Scientist: Which surface of this bacterial HEPN domain protein does the minibinder cover?

Colleague: A helical face and the neighbouring loop and strand, where the binder pairs a strand of its own. All structures and outcomes here are computed predictions, not laboratory measurements.

Scientist: The target sequence is: MQMHDAWLKKAHSDLLIAKKLFDLNELDLFDGAAYHTQQCAEKAFKSYLAYKKQNIEKTHNLVLLVKLCSQYDAEFESLLNISAILNPYSIKFRYPDDVMVPEKSDLKEAIDSAEVIFKFIKKKISEFNTGQGSIFRKL

The starting binder, our first template, is: EDFRVPSFRYRGRGGEVYRFRIRIRFDPSDSDSDSENKLTINGQRIEITEFKSENGSREATSSEPKYVVNRLKALFSSN

Co-folded model of the target and the binder:
């Protein structure tokens, strides 16, 4: 399994976790669900950069990542707005009683945005592998 | 132009719960800066607005929004 496949699999796992936490509809889980929406997008962008054989920066900044991807494909610019919305969800507080919890409607939007990013990148990678016998077909 | 305005609840160290909104826009010509309720980093403008106690209209001090600004700044400055 190539490195970009590993990133994309982990991104998909984060999306599924966020959706399951949302479906439980428990307020104490919403910050965790939101975190996983940002992680899904981060890992999806890193999957694309690995697919382009680039060094992967150790960053949580989705705006930086989408700008790096757009150097190879300008269509990534269409993801800037939803990436910026997800960016704050990676915030980590110093103490466990300092928490930032999204409203339910904003969490739903975060999940939808993460899914848009994931599907966009999955499609971009599979477009280049069509007809090549890519192992991507088994994912 | 301004992007989405998500709402959050934040519980501070004293146990008080606040609500606030985040306004986000891009301007690649903007220099990095920060203030009590605003952060510009890598062309992304983030403004924290409507910061108030969940139990009413009690206004937060400037330290509560600034704490959130400082955490966001640390997050995006780590590379």
């Amino acid at each position: 399994m190539q490195m970009h496949d590993a990133w994309l699999k982990k991104a998909h796992s984060d999306l599924l976790i966020a959706k399951k936490l949302f479906d439980l509809n428990e307020l104490d889980l919403f910050d965790g669900a939101a975190y996983h929406t940002q992680q899904c997008a981060e890992k999806a962008f890193k999957s694309y950069l690995a697919y382009k054989k680039q060094n992967i920066e150790k960053t949580h900044n989705l705006v930086l990542l989408v700008k790096l991807c757009s150097q190879y494909d300008a269509e990534f610019e269409s993801l800037l707005n939803i990436s910026a919305i997800l960016n704050p969800y990676s915030i980590k507080f110093r103490y466990p009683d300092d928490v930032m919890v999204p409203e339910k409607s904003d969490l739903k939007e975060a999940i939808d945005s993460a899914e848009v990013i994931f599907k966009f990148i999955k499609k971009k990678i599979s477009e280049f592998n069509t007809g090549q016998g890519s192992i991507f077909r088994k994912l | 132009e301004d992007f989405r305005v998500p709402s959050f609840r934040y519980r501070g160290r004293g146990g008080e719960v606040y609500r606030f909104r985040i306004r986000i826009r891009f301007d690649p010509s903007d220099s990095d800066s920060d203030s009590e309720n605003k952060l510009t980093i890598n062309g992304q403008r983030i403004e924290i607005t409507e910061f108030k106690s969940e139990n009413g209209s009690r206004e937060a001090t400037s330290s509560e929004p600034k704490y959130v600004v400082n955490r966001l700044k640390a997050l995006f400055s780590s590379n």

What does the mutation L75F do?

Colleague: Leu75, on the binder's helix, touches target His60 and Ser90. Predicted binding is about unchanged, so the template stays. Phenylalanine cannot be placed reliably, leaving no structural explanation.

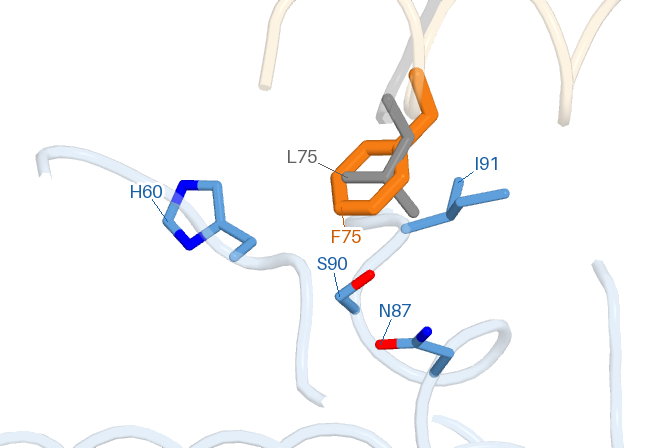
L75F near target His60, Asn87, Ser90 and Ile91, with the old side chain gray, the new one orange and target residues blue. These views use one predicted model apiece and draw its polar contacts as dashes; the text goes by what most predictions agree on, which may be fewer bonds.

Scientist: And F26V, on the second strand?

Colleague: Phe26 lies against target Val63, Leu80 and Ala84. Computed binding goes up, making this the template. Valine keeps only Leu80, and the binder shifts: its Tyr10 reaches target Met100 and its Asn42 reaches target Asn61, while its helix loses some hydrogen bonds. The smaller side chain may let it settle differently.

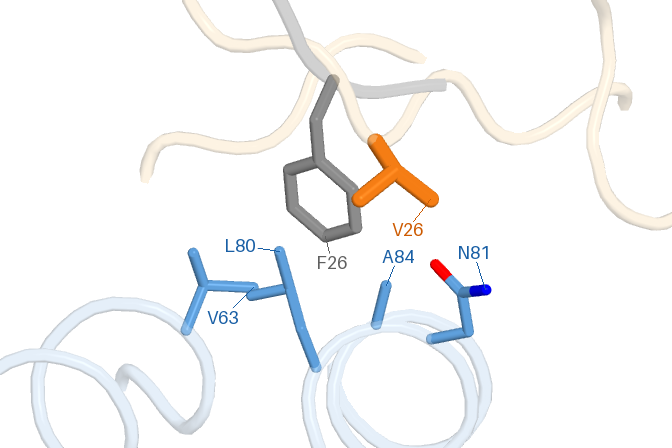
F26V beside target Val63, Leu80 and Ala84.

Scientist: What about R9L/Y10Q/I22F?

Colleague: On the binder's strands, Arg9 bonds with target Val101 and Glu103, Tyr10 touches target Asp98 and Met100, and Ile22 meets target Pro88. This scores far below the template. None of the replacements has a dependable position, and the blame cannot be divided.

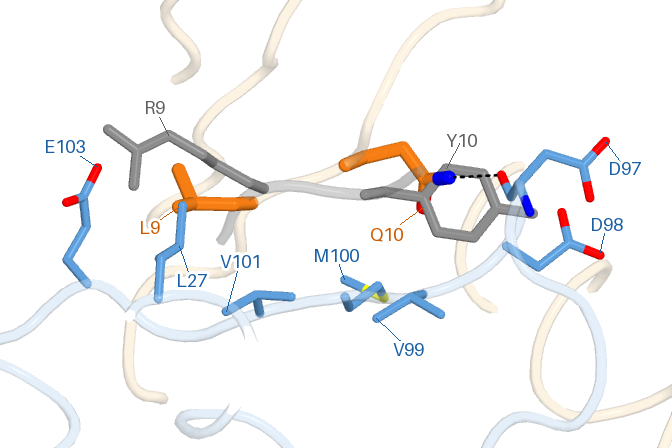
R9L and Y10Q near target Asp98, Met100, Val101 and Glu103.

Scientist: How does R4T/P28L/L72F fare?

Colleague: Binder Arg4 touches target Ile85 and forms a salt bridge with Glu109. Binder Pro28 has no stable partner, and helix residue Leu72 meets target Met100. Predicted binding is much weaker. The new positions are uncertain; losing the salt bridge is only one possible cause.

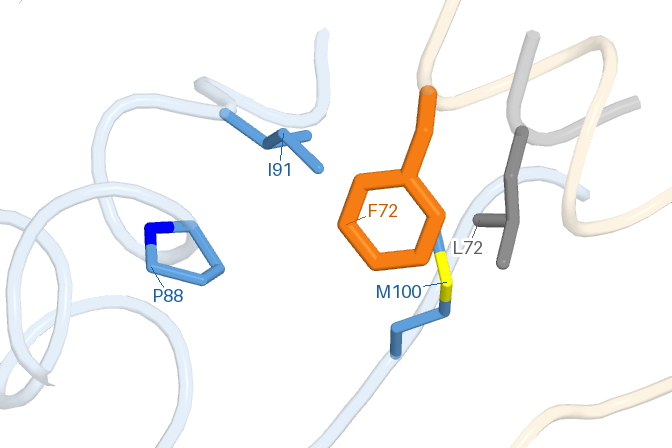
L72F with target Pro88, Ile91 and Met100.

Scientist: And L72Y alone?

Colleague: Again this replaces the leucine against target Met100. Computed binding goes down. Tyrosine's placement is unresolved, though an aromatic ring may be too bulky here.

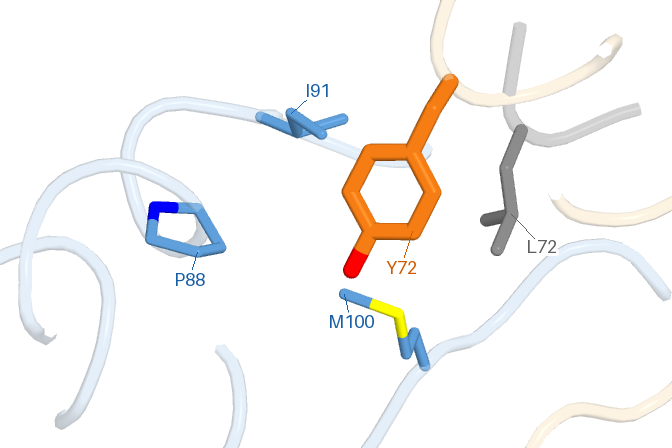
L72Y with target Pro88, Ile91 and Met100.

Scientist: What happens with P6L, on the first strand?

Colleague: Pro6 touches target Asp106. Predicted binding is much stronger, and this becomes the template. Leucine keeps that contact and adds target Ile85 and Pro88. It probably covers this hydrophobic patch better, and removing proline may also suit the strand's backbone.

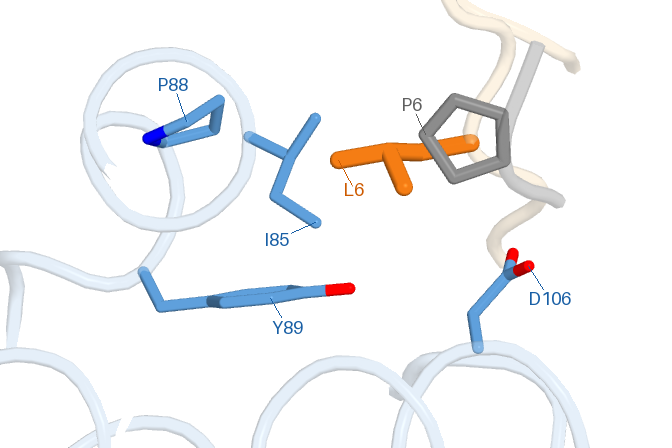
P6L among target Ile85, Pro88, Tyr89 and Asp106.

Scientist: What does the L75A round show?

Colleague: Leu75 now rests against target Ile91 and Asp98. The variant scores below the template. Alanine touches target Phe93 instead, and binder Phe76 leaves target Pro88. A methyl group may be too short to support this end of the helix.

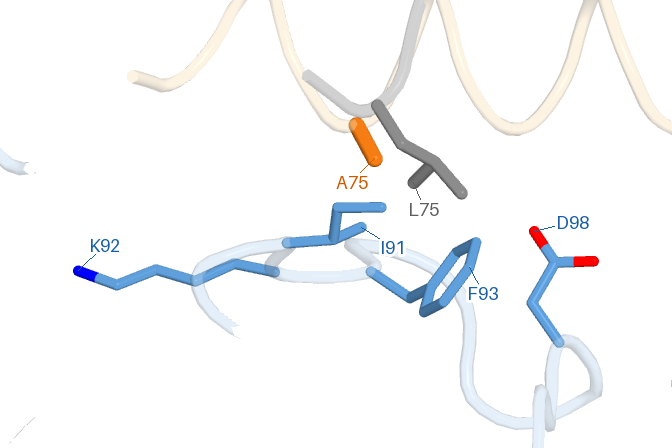
L75A near target Ile91, Phe93 and Asp98.

Scientist: And I24V, on the second strand?

Colleague: Ile24 sits against target Pro88. Computed binding goes down sharply. Valine only grazes target Ala84 and Pro88, and binder Arg11 loses its backbone bond to target Asp98. Isoleucine's extra carbon seems necessary for close packing.

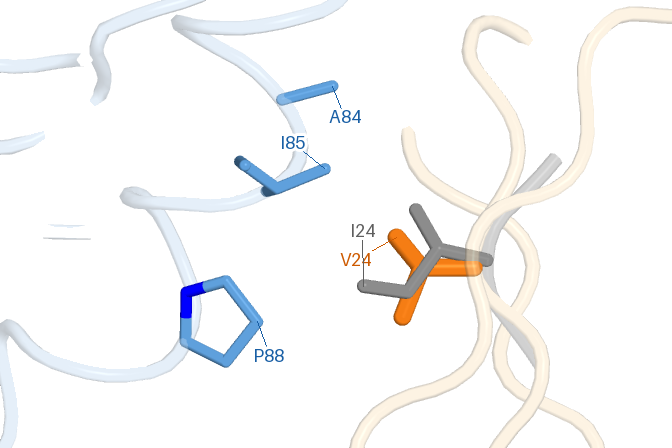
I24V facing target Ala84, Ile85 and Pro88.

Scientist: How about Q44E, on the fourth strand?

Colleague: Gln44 hydrogen-bonds to target Asn87 and the backbone of Ala84. Predicted binding holds roughly level, so glutamine stays. Glutamate touches both, plus target Val63, without those bonds, suggesting they are dispensable.

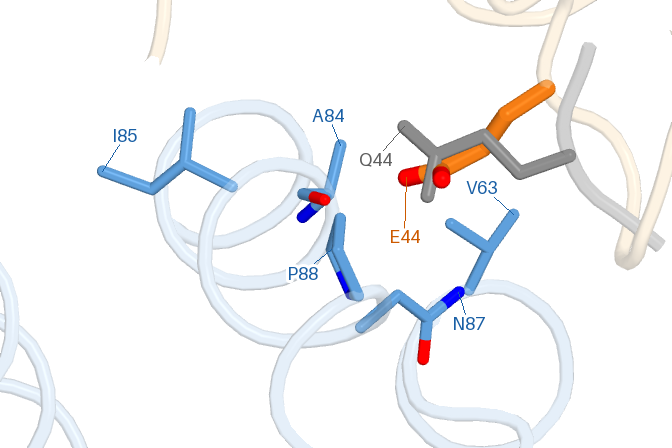
Q44E beside target Val63, Ala84 and Asn87.

Scientist: What comes of L6F/R11K/R71S?

Colleague: Binder Leu6 contacts target Ile85, Pro88 and Asp106. Binder Arg11 pairs with the target backbone at Asp98 and Val99, and helix residue Arg71 forms a salt bridge with that aspartate. The combination scores far below the template. Phenylalanine loses Pro88, lysine keeps only Val99, and serine trades the bridge for contact with target Phe93. Any of these could contribute.

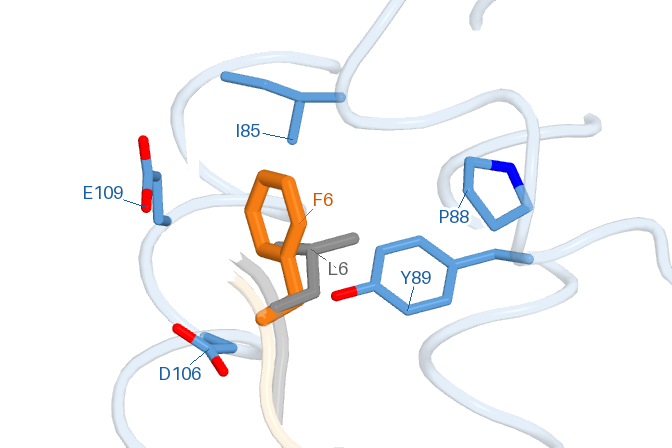
L6F among target Ile85, Pro88 and Asp106.

Scientist: And S7E, on the first strand?

Colleague: Ser7 makes backbone hydrogen bonds with target Glu103 and Asp106. Computed binding hardly moves, and the template stands. Glutamate preserves those bonds despite Glu103's like charge nearby, so the backbone probably matters most here.

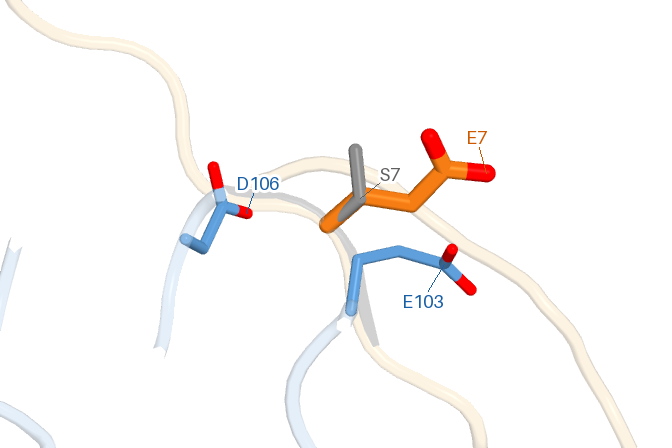
S7E beside target Glu103 and Asp106.

Scientist: What does P28R do?

Colleague: Pro28 sits in a loop without lasting target contact. Predicted binding is weaker. Arginine finds no regular partner either. Binder Arg11 loses its bond to target Asp98, but local contacts don't explain the result.

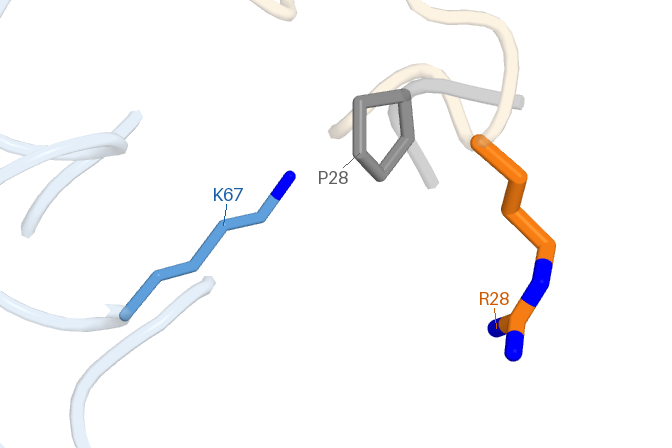
P28R with target Lys67.

Scientist: How about F76L, on the helix?

Colleague: Phe76 leans on target Pro88 and Ile91. The variant scores above the template and replaces it. Binder Leu76 and Leu75 now both reach target Met100, so the smaller hydrophobic side chain may help the helix fit.

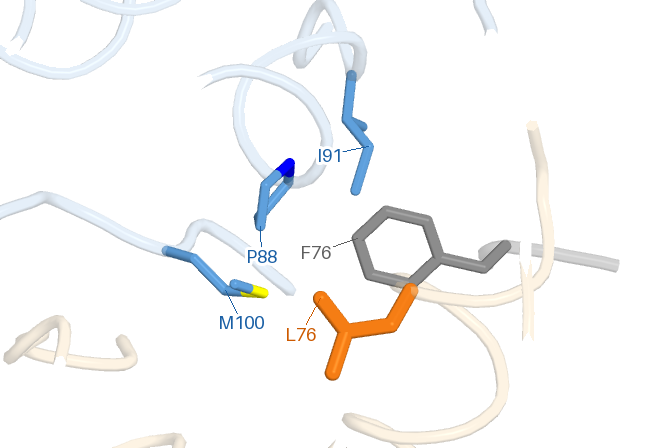
F76L near target Pro88, Ile91 and Met100, with the old binder laid onto the new pose.

Scientist: And I24V on this template?

Colleague: Ile24 still contacts target Pro88. Predicted binding is again much weaker. Valine scarcely reaches target Ala84 and Pro88, reinforcing the inference that length matters, and binder Asp27 loses its salt bridge to target Lys67.

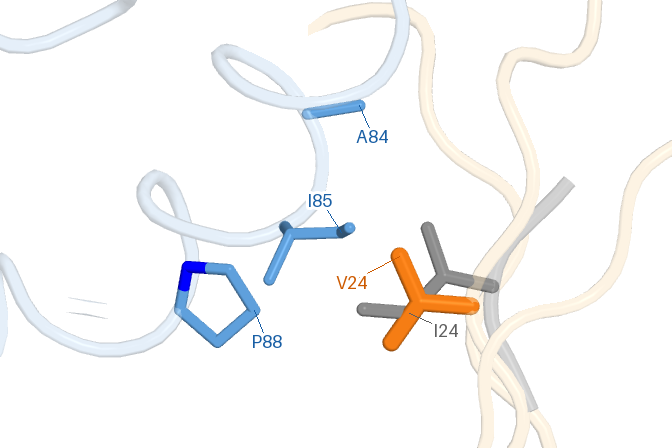
I24V facing target Ala84, Ile85 and Pro88.

Scientist: What about L75V?

Colleague: Leu75 here touches target Phe93, Asp98 and Met100. Computed binding goes down. Valine meets only target Ile91. Its shorter reach may be responsible, and its branching near the backbone generally suits helices less well.

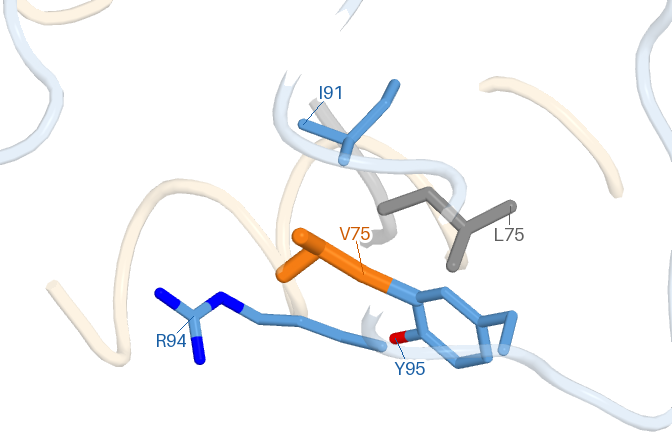
L75V near target Ile91, Arg94 and Tyr95, with the old binder laid onto the new pose.

Scientist: How does Q44M fare?

Colleague: Gln44 touches target Val63, Ala84 and Asn87, hydrogen-bonding to the latter two. The variant scores about level with the template, which stays. Methionine touches the same residues, again suggesting that packing can suffice.

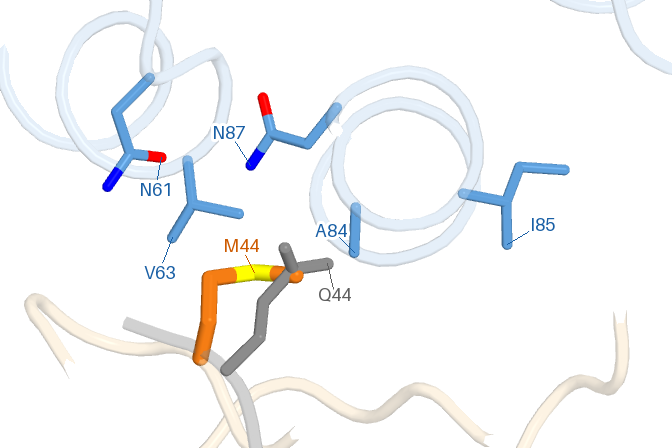
Q44M beside target Val63, Ala84 and Asn87.

Scientist: And Q44M/Y67R/L75V together?

Colleague: Binder Gln44 and Leu75 start with the contacts just described, while helix residue Tyr67 has no consistent partner. Predicted binding is essentially unchanged, so nothing carries forward. Methionine keeps its neighbours, arginine forms a salt bridge with target Asp98, and valine meets target His60, Ser90 and Ile91. The bridge might offset valine's cost, but Y67R is not tested alone.

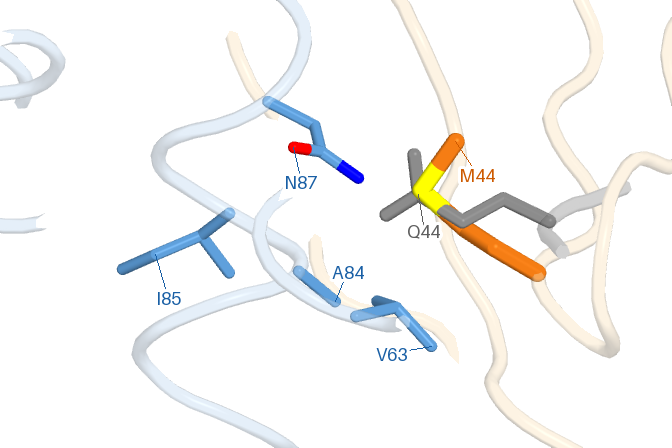
Q44M with target Val63, Ala84, Ile85 and Asn87.

Scientist: What does E1S do?

Colleague: Glu1, at the binder's tip, makes no sustained target contact. Computed binding stays about the same, as does the lack of contact with serine, probably because the site lies outside the interface. The template is kept.

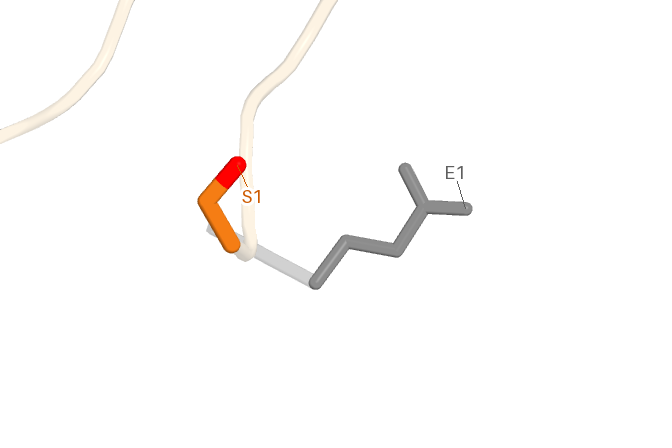
E1S, with the old binder laid onto the new pose and no target residue close enough to draw.

Scientist: And D30L/N42G/L75R?

Colleague: In the binder's loops, Asp30 has no stable partner and Asn42 touches target Asn61. Binder Leu75 meets target Phe93, Asp98 and Met100. Predicted binding is stronger, giving a new template with a shifted pose. Leu30 remains unengaged, while Gly42 makes a backbone hydrogen bond to target Lys67. Binder Arg75 hydrogen-bonds to target His60 and the Ser90 backbone, and lies against target Lys92 despite their shared charge. Its length and polar tip may suit that site, but no mutation can take sole credit.

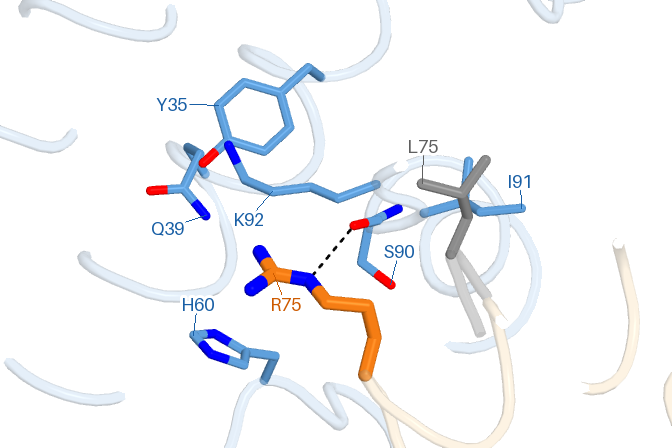
L75R near target His60, Ser90 and Lys92, with the old binder laid onto the new pose.

Scientist: Which design is best overall?

Colleague: That one, carrying P6L/F26V/D30L/N42G/L75R/F76L. It scores far above the start, and its interface is predicted with confidence. Its sequence is: EDFRVLSFRYRGRGGEVYRFRIRIRVDPSLSDSDSENKLTIGGQRIEITEFKSENGSREATSSEPKYVVNRLKARLSSN

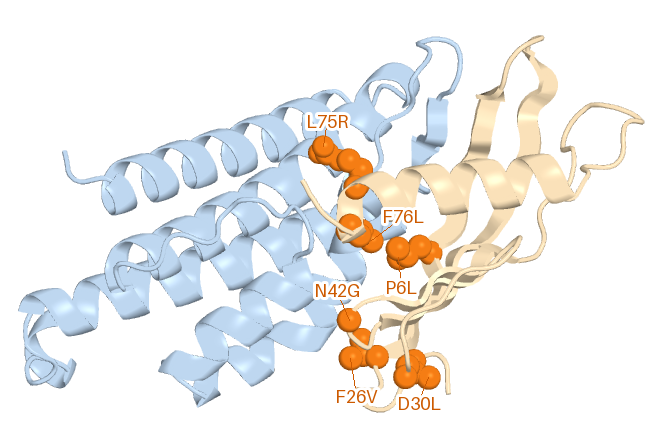
The final complex, with the target pale blue, the binder pale orange and side chains that differ from the start as orange spheres.

Scientist: So what does this target want from a binder?

Colleague: The predictions favor a first strand whose backbone pairs with target Val99, Val101 and Glu103. Along it, binder Phe8 and Tyr10 put aromatic rings against target Met100, and binder Arg4 offers positive charge to target Asp106 and Glu109.

Hydrophobic size appears decisive. Leucine at binder position 6 brings the largest predicted gain, although it touches only target Asp106 in the final pose. Position 24 favors isoleucine against target Ala84 and Pro88, while valine at 26 and leucine at 76 each beat phenylalanine. Position 75 favors a longer side chain, such as leucine or, alongside binder Leu30 and Gly42, arginine. Positions 1, 7 and 44 tolerate the replacements tried.

The predictions argue against shortening binder Ile24, putting alanine or valine at 75 without other changes, or introducing tyrosine at 72 or arginine at 28. They also disfavor the combinations that replace first-strand contact residues together with other interface positions.